Scientist: The target is the bacterial mobilisation protein MobC.

Target sequence: MDKRTIVRKVRLSPEEDALFMRKAARYKAVSAMIRDAVRQFDDTATHGKVKALKEMTALYRQYQQELSWLGGNFNQTVKRANELAIAEELTPQFFEQTLYPQVAEIQKLINSIKGELHDIAKEVSKL

Starting minibinder sequence: MESDFEKKYKRLKRKTKKLLSLAQRLLDLWLEFIEKLEAGEDVDYDEFQKQADQIMKELDEVAKE

Predicted starting complex, target first:
């Protein structure tokens, strides 16, 4: 026969007590609800979510800055190419057929990755 | 067993790292090309285009990941 001989005390605010009473409504006693809640609690999942949020935040900060600098460097390259074309060092068609499409493709991929990073960070913040 | 979130995170991290590396290679290639043109130096257009095409091919593969 298992006897329940150990007492633990918990101080509750009025809001916490109201929550306890709501959760315990379908149980014979508040103590039965508490024992069931503890059996179901998965502490590992909560710690994993906090770790994932920290890692995702660091990844977001690191790559957002690097991706933004890369985009800026390509914009500077385009400006220098345009100066060469204006000075008639090369035909504008060469840059329009090579550099401009390449920059556009890279910018599109950068924006796609930034969007995915943002969506993941938003999902993690809801955990 | 990895969660769907962990798989998504690892894929995106790898994809971003590949993009940064390839885009930096392309930037360096273009800056070298432009610097030679600004200095009046001869440039090998066929070799430049070959290297740029390879980098863009690899970027297309990254976009599909």
């Amino acid at each position: 026969m298992d006897k329940r001989t150990i007492v633990r005390k918990v101080r509750l605010s009025p809001e916490e007590d109201a929550l306890f009473m709501r959760k315990a409504a379908r149980y014979k006693a508040v103590s039965a609800m508490i024992r069931d809640a503890v059996r179901q609690f998965d502490d590992t999942a909560t710690h994993g979510k906090v770790k994932a949020l920290k890692e995702m935040t660091a990844l977001y900060r690191q790559y957002q800055q690097e991706l933004s600098w890369l985009g800026g460097n390509f914009n500077q390259t385009v400006k220098r190419a345009n100066e060469l074309a204006i000075a008639e060092e090369l035909t504008p068609q060469f840059f329009e057929q090579t550099l401009y499409p390449q920059v556009a493709e890279i910018q599109k991929l950068i924006n796609s990755i930034k969007g995915e990073l943002h969506d993941i960070a938003k999902e993690v913040s809801k955990l | 067993m990895e969660s769907d979130f962990e798989k998504k995170y690892k894929r995106l991290k790898r994809k971003t790292k590949k993009l940064l590396s390839l885009a930096q290679r392309l930037l360096d290639l273009w800056l070298e090309f432009i610097e030679k043109l600004e200095a009046g130096e001869d440039v090998d257009y066929d070799e430049f285009q070959k290297q740029a095409d390879q980098i863009m091919k690899e970027l297309d593969e990254v976009a599909k990941e």

Colleague: Every structure and binding outcome here is a prediction from a modelled interface, not a measurement.

Scientist: Would arginine in place of Lys17, in the binder's first helix, be considered an affinity-maturing change?

Colleague: No, predicted affinity stays flat. The lysine only grazes target Tyr63, and the arginine finds no lasting partner, so this exchange of positive side chains seems peripheral. The starting design remains the template, the best design so far, on which each mutant is built.

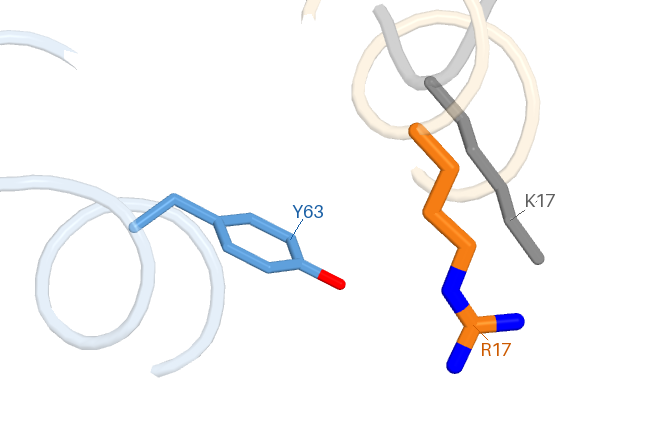
Arginine in place of binder Lys17 near target Tyr63, with the old side chain gray, the new one orange and target residues blue. These views use one predicted model apiece and draw its polar contacts as dashes; the description keeps to bonds found in a majority of the models.

Scientist: Predict the consequence for target engagement of tyrosine in place of Lys13 and asparagine in place of Ile34, both in the first helix.

Colleague: Probably much weaker engagement, so neither is kept. Lys13 rests against target Leu59, whereas the tyrosine has no stable contact. Ile34 packs against target Arg80 and Leu84, while the polar asparagine only skims Thr77 and Arg80. Lost packing at either site could be responsible.

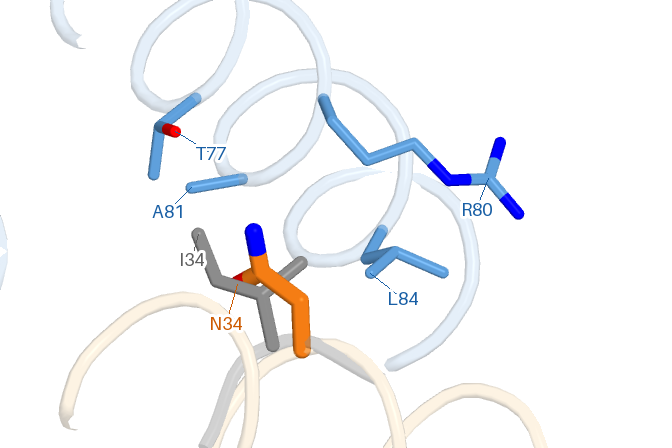
Asparagine in place of binder Ile34, with target Thr77, Arg80, Ala81 and Leu84.

Scientist: Might the mutant with phenylalanine in place of Thr16, in the first helix, bind more poorly?

Colleague: No; predicted binding is similar. The ring keeps threonine's contact with target Tyr63 and also reaches Leu67, but binder Trp30 loses target Phe94 and Phe95 amid other shifts. Gains and losses may cancel, and the template stays.

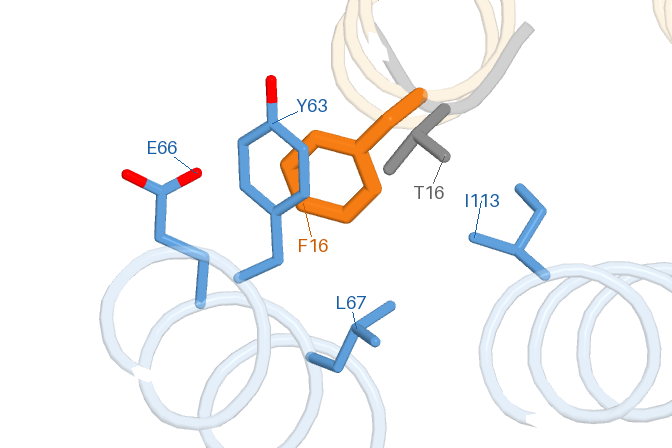
Phenylalanine in place of binder Thr16, with target Tyr63, Glu66, Leu67 and Ile113.

Scientist: Would alanine in place of Leu12, a helical turn earlier, mature affinity?

Colleague: Yes, it is predicted to, and this mutant becomes the template. Leucine lies against target Ile113, Glu116 and Leu117, while alanine only brushes Glu116, Leu117 and Ile120, so local contacts don't explain the gain. A smaller side chain may let the helix settle differently: distant binder Trp30 gains target Thr77, Val78 and Val103 while leaving Phe94.

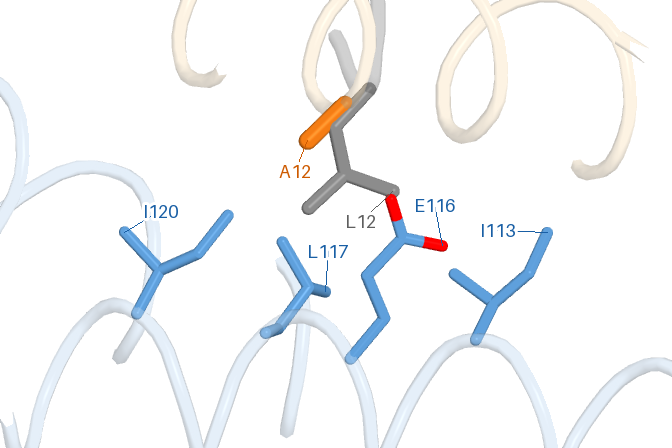
Alanine in place of binder Leu12, with target Ile113, Glu116, Leu117 and Ile120.

Scientist: What happens to engagement with histidine in place of Lys8 and glutamine in place of Lys13, early in the first helix?

Colleague: Probably no change, and the template stands. Position 8 trades a salt bridge with target Glu123 for packing against Ile120. Position 13 gives up target Leu59 but stays against Tyr63 and adds a hydrogen bond to it. These may be roughly even exchanges.

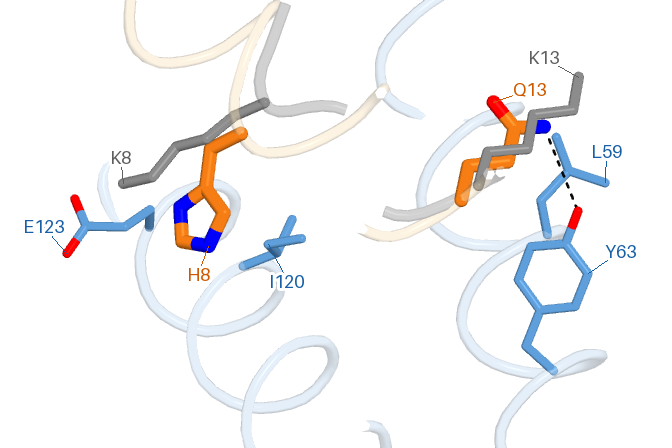
Histidine in place of binder Lys8 and glutamine in place of Lys13, with target Leu59, Tyr63, Ile120 and Glu123.

Scientist: Might phenylalanine in place of Thr16, paired with asparagine in place of Met56 in the binder's second helix, give poorer binding?

Colleague: Yes, poorer binding is expected, and both are dropped. The phenylalanine adds target Leu67 and Ile113 to its Tyr63 contact. However, the methionine lies along target Gln102, Glu105 and Ile106, and the shorter, polar asparagine scarcely reaches Gln102. Since Phe16 alone is neutral on the earlier template, losing the methionine is the likelier cause.

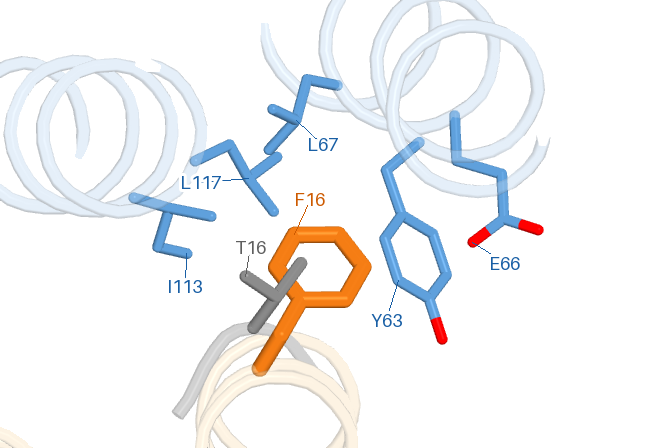
Phenylalanine in place of binder Thr16, with target Tyr63, Glu66, Leu67, Ile113 and Leu117.

Scientist: Would serine in place of Phe5, near the binder's amino terminus, count as affinity-maturing?

Colleague: No, computed affinity stays level, so the template keeps Phe5. The ring packs against target Leu53, Met56 and Val124, while serine only grazes target Met56 and Glu123. Hydrophobic contact at this end appears dispensable.

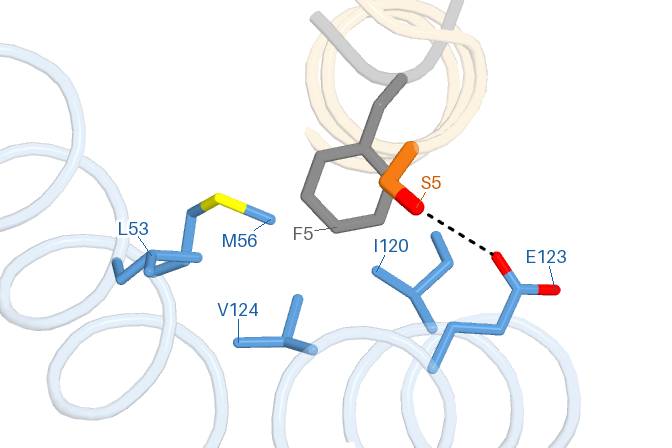
Serine in place of binder Phe5, with target Leu53, Met56, Ile120, Glu123 and Val124.

Scientist: Predict how glutamate in place of Leu37, at the far end of that helix, affects engagement.

Colleague: Weaker engagement is predicted, so leucine stays. It sits against target Leu84 and Leu90, whereas glutamate hardly touches them or Glu89. A negative charge probably suits neither the leucines nor their acidic neighbour. Binder Tyr45 also loses its packing and hydrogen bonds with target Thr91.

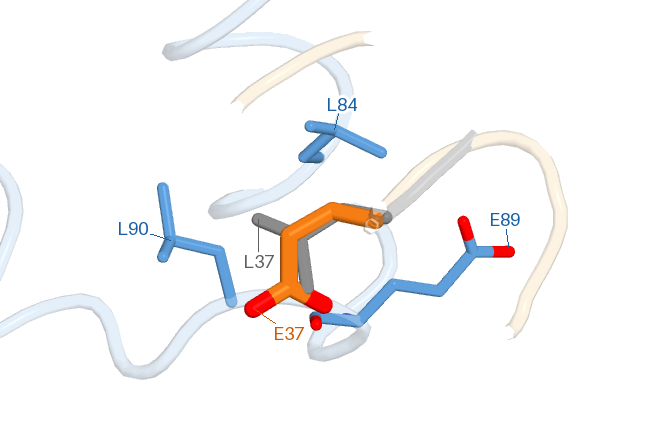
Glutamate in place of binder Leu37, with target Leu84, Glu89 and Leu90.

Scientist: Might binding suffer with methionine in place of Phe5 and, in the second helix, leucine in place of Ala52?

Colleague: Yes, far poorer binding is expected, and neither carries forward. Position 5 moves from target Leu53, Met56 and Val124 to Ile120 and Glu123. Position 52 only brushes target Gln102 with either side chain. These contacts don't explain so large a drop.

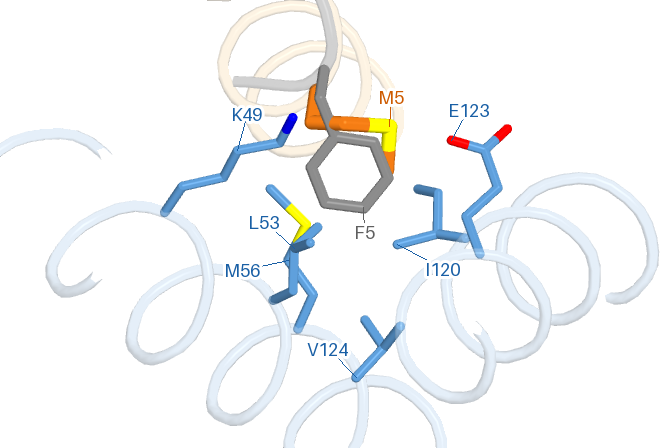
Methionine in place of binder Phe5, with target Lys49, Leu53, Met56, Ile120, Glu123 and Val124.

Scientist: Would isoleucine in place of Leu26 and aspartate in place of Glu35, both in the first helix, mature affinity?

Colleague: No, they sharply erode predicted affinity and are discarded. Isoleucine keeps target Phe74 but loses Ile106. Aspartate forms a salt bridge with target Arg80, which glutamate only skims, while binder Lys8 loses its bridge to target Glu123. Both new residues favor helices less than the old ones, which may contribute, but neither edit is isolated.

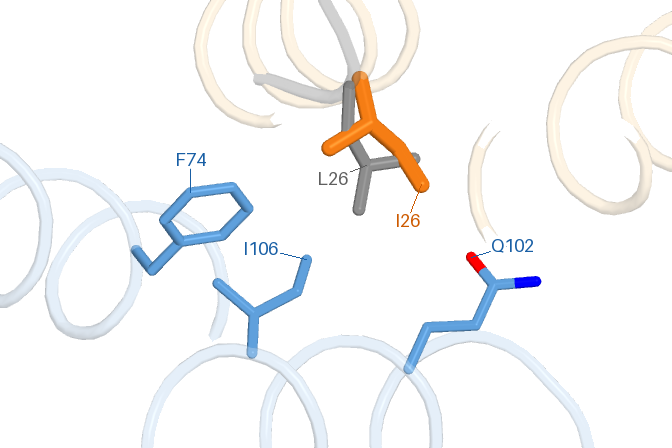
Isoleucine in place of binder Leu26, with target Phe74, Gln102 and Ile106.

Scientist: How does engagement respond to phenylalanine in place of both Tyr9 and Leu27, in the same helix?

Colleague: It is predicted to weaken, leaving the template unchanged. Without its hydroxyl, position 9 keeps target Met56 and Leu59 but loses Tyr60. Position 27 still meets target Asn73 and Phe74. Either the lost contact or the bulkier side chain at 27 could be the cost.

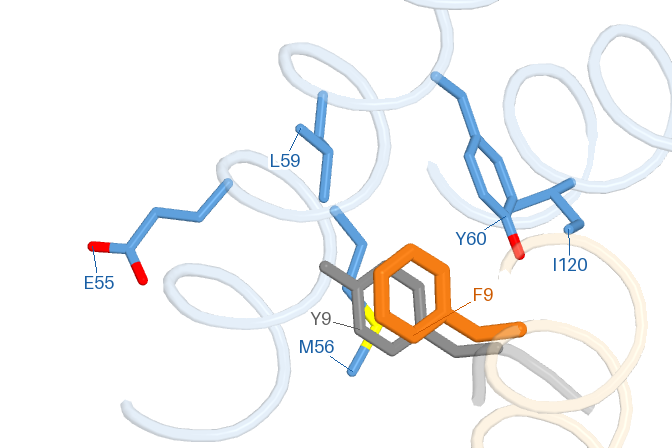
Phenylalanine in place of binder Tyr9, with target Glu55, Met56, Leu59, Tyr60 and Ile120.

Scientist: Might the mutant with phenylalanine in place of Glu35 bind less well?

Colleague: No; modelled binding is similar, and the template holds. Glutamate is barely within reach of target Arg80, and the ring makes no consistent contact, so it apparently has nothing to bury itself against.

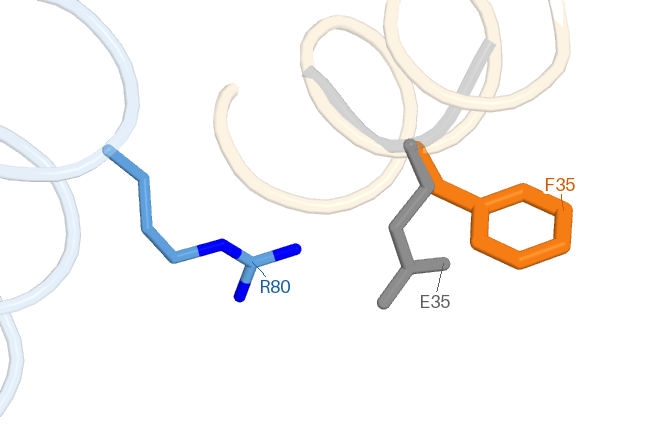
Phenylalanine in place of binder Glu35, with target Arg80.

Scientist: Would glutamine in place of Trp30, in the first helix, be an affinity-maturing edit?

Colleague: Yes, predicted affinity improves, making this the template. Tryptophan packs against target Thr77, Val78, Leu99 and Val103 and hydrogen-bonds to Gln102. Glutamine keeps Leu99 and hydrogen-bonds to both Thr77 and Gln102. A slimmer, polar side chain may suit this partly polar patch and let the helix nestle in: binder Leu19, Ala23 and Leu31 gain target Ile106, Phe74 and Thr77, respectively.

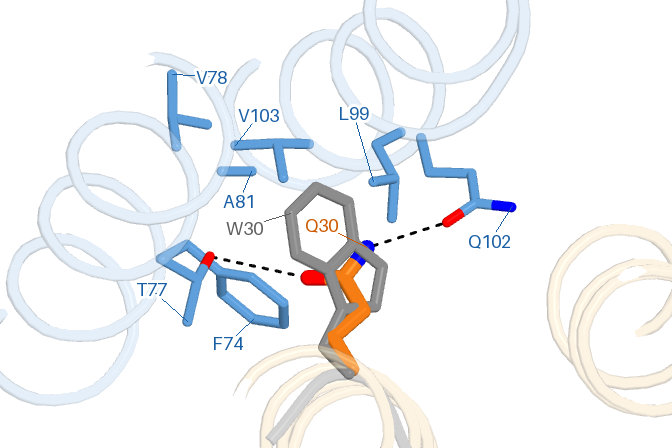
Glutamine in place of binder Trp30, with target Phe74, Thr77, Val78, Ala81, Leu99, Gln102 and Val103.

Scientist: Predict engagement with phenylalanine in place of Lys13 and methionine in place of Ala23, along the same helix.

Colleague: Stronger engagement is expected, and both join the template. Lysine touches target Leu59 and Tyr63; the ring adds target Met56, Tyr60 and Leu117. Methionine keeps alanine's contacts with target Leu70 and Ile106 and exchanges Phe74 for Ile110. Both plausibly fill hydrophobic space, though the credit belongs to the pair. Why tyrosine at 13 finds no such fit in the earlier mutant is unclear.

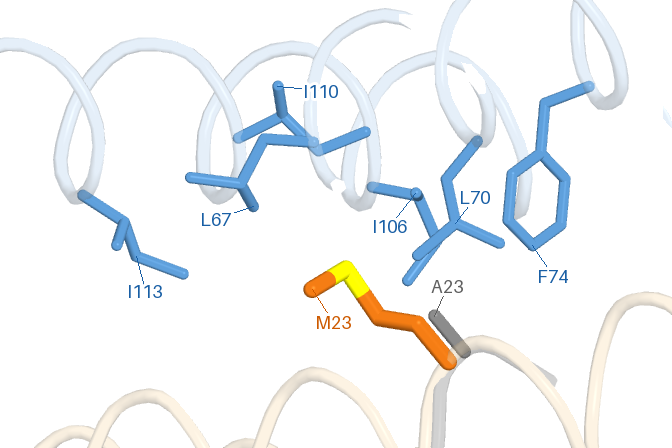
Methionine in place of binder Ala23, with target Leu67, Leu70, Phe74, Ile106, Ile110 and Ile113.

Scientist: Might aspartate in place of Met23 make binding poorer?

Colleague: Yes, much poorer binding is expected, so methionine stays. The mutant cannot be placed reliably on the target, leaving its contacts unknown. Methionine sits among target Leu70, Ile106 and Ile110, where burying a charge would presumably be costly.

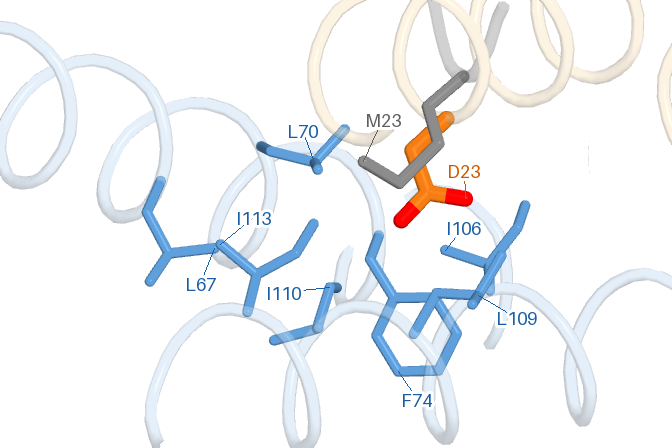
Aspartate in place of binder Met23, with target Leu67, Leu70, Phe74, Ile106, Leu109, Ile110 and Ile113.

Scientist: Would tryptophan in place of Leu19 and leucine in place of Met23, a turn apart, mature affinity?

Colleague: No, predicted affinity is about the same, and neither is adopted. Tryptophan keeps target Ile113 and adds Leu109. Leucine at 23 keeps target Leu70 and Ile106, trading Ile110 for Phe74. This stretch seems to accept different hydrophobic shapes.

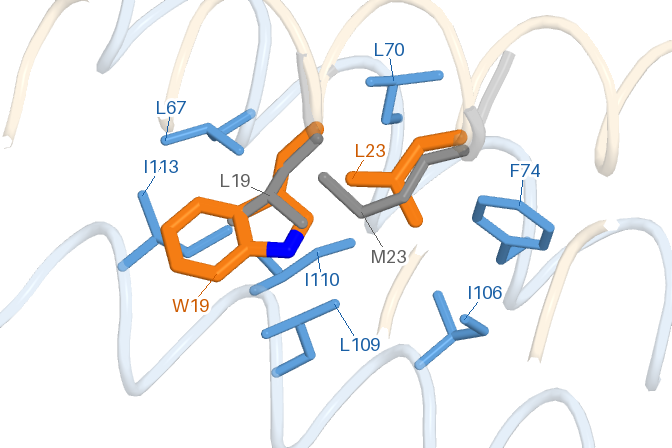
Tryptophan in place of binder Leu19 and leucine in place of Met23, with target Leu67, Leu70, Phe74, Ile106, Leu109, Ile110 and Ile113.

Scientist: What is the consequence for engagement of glutamate in place of Gln30?

Colleague: Probably no change, so glutamine remains. Glutamate keeps the packing against target Phe74 and the hydrogen bond to Thr77, but loses Leu99 and the bond to Gln102. Those lost contacts therefore appear nonessential.

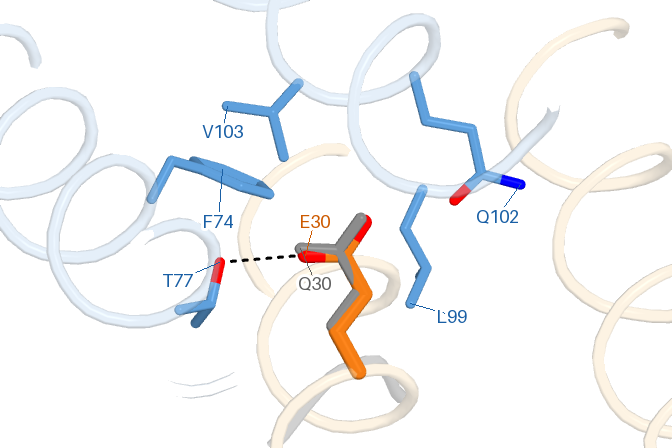
Glutamate in place of binder Gln30, with target Phe74, Thr77, Leu99, Gln102 and Val103.

Scientist: Which design is best overall?

Colleague: The template with alanine in place of Leu12, phenylalanine in place of Lys13, methionine in place of Ala23 and glutamine in place of Trp30. It is predicted to bind far better than the start, with a confidently modelled interface.

Final sequence: MESDFEKKYKRAFRKTKKLLSLMQRLLDLQLEFIEKLEAGEDVDYDEFQKQADQIMKELDEVAKE

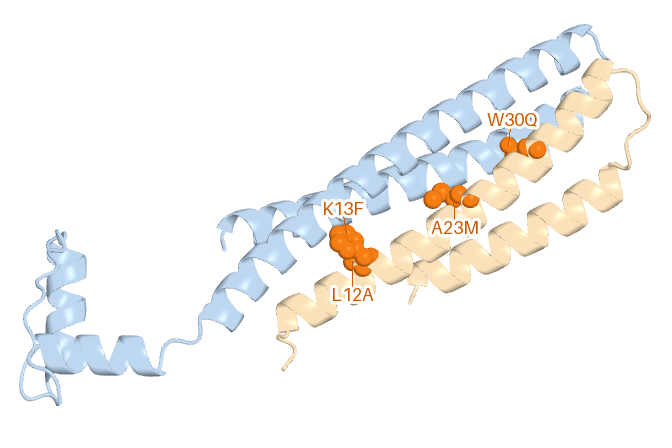
The final complex, with the target pale blue, the binder pale orange and side chains that differ from the start as orange spheres.

Scientist: So what does this target want from a binder?

Colleague: The predictions favor a long, mostly hydrophobic helical face. Binder Phe13 covers the patch around target Leu59, Tyr60 and Tyr63, Met23 sits among target Leu70, Ile106 and Ile110, and Leu37 meets target Leu84 and Leu90. Bulk is not favored everywhere: binder position 12 does better small, and position 30 with a polar side chain that hydrogen-bonds to target Thr77.

The predictions argue against acidic residues at binder positions 23 and 37. Less certainly, because the evidence comes from paired edits, they favor keeping binder Tyr9, Leu26, Leu27, Ile34, Ala52 and Met56. The single edits at positions 5, 16, 17 and 35 make little predicted difference, so the priority is nonpolar packing on the target's hydrophobic patches, with less bulk at 12 and 30.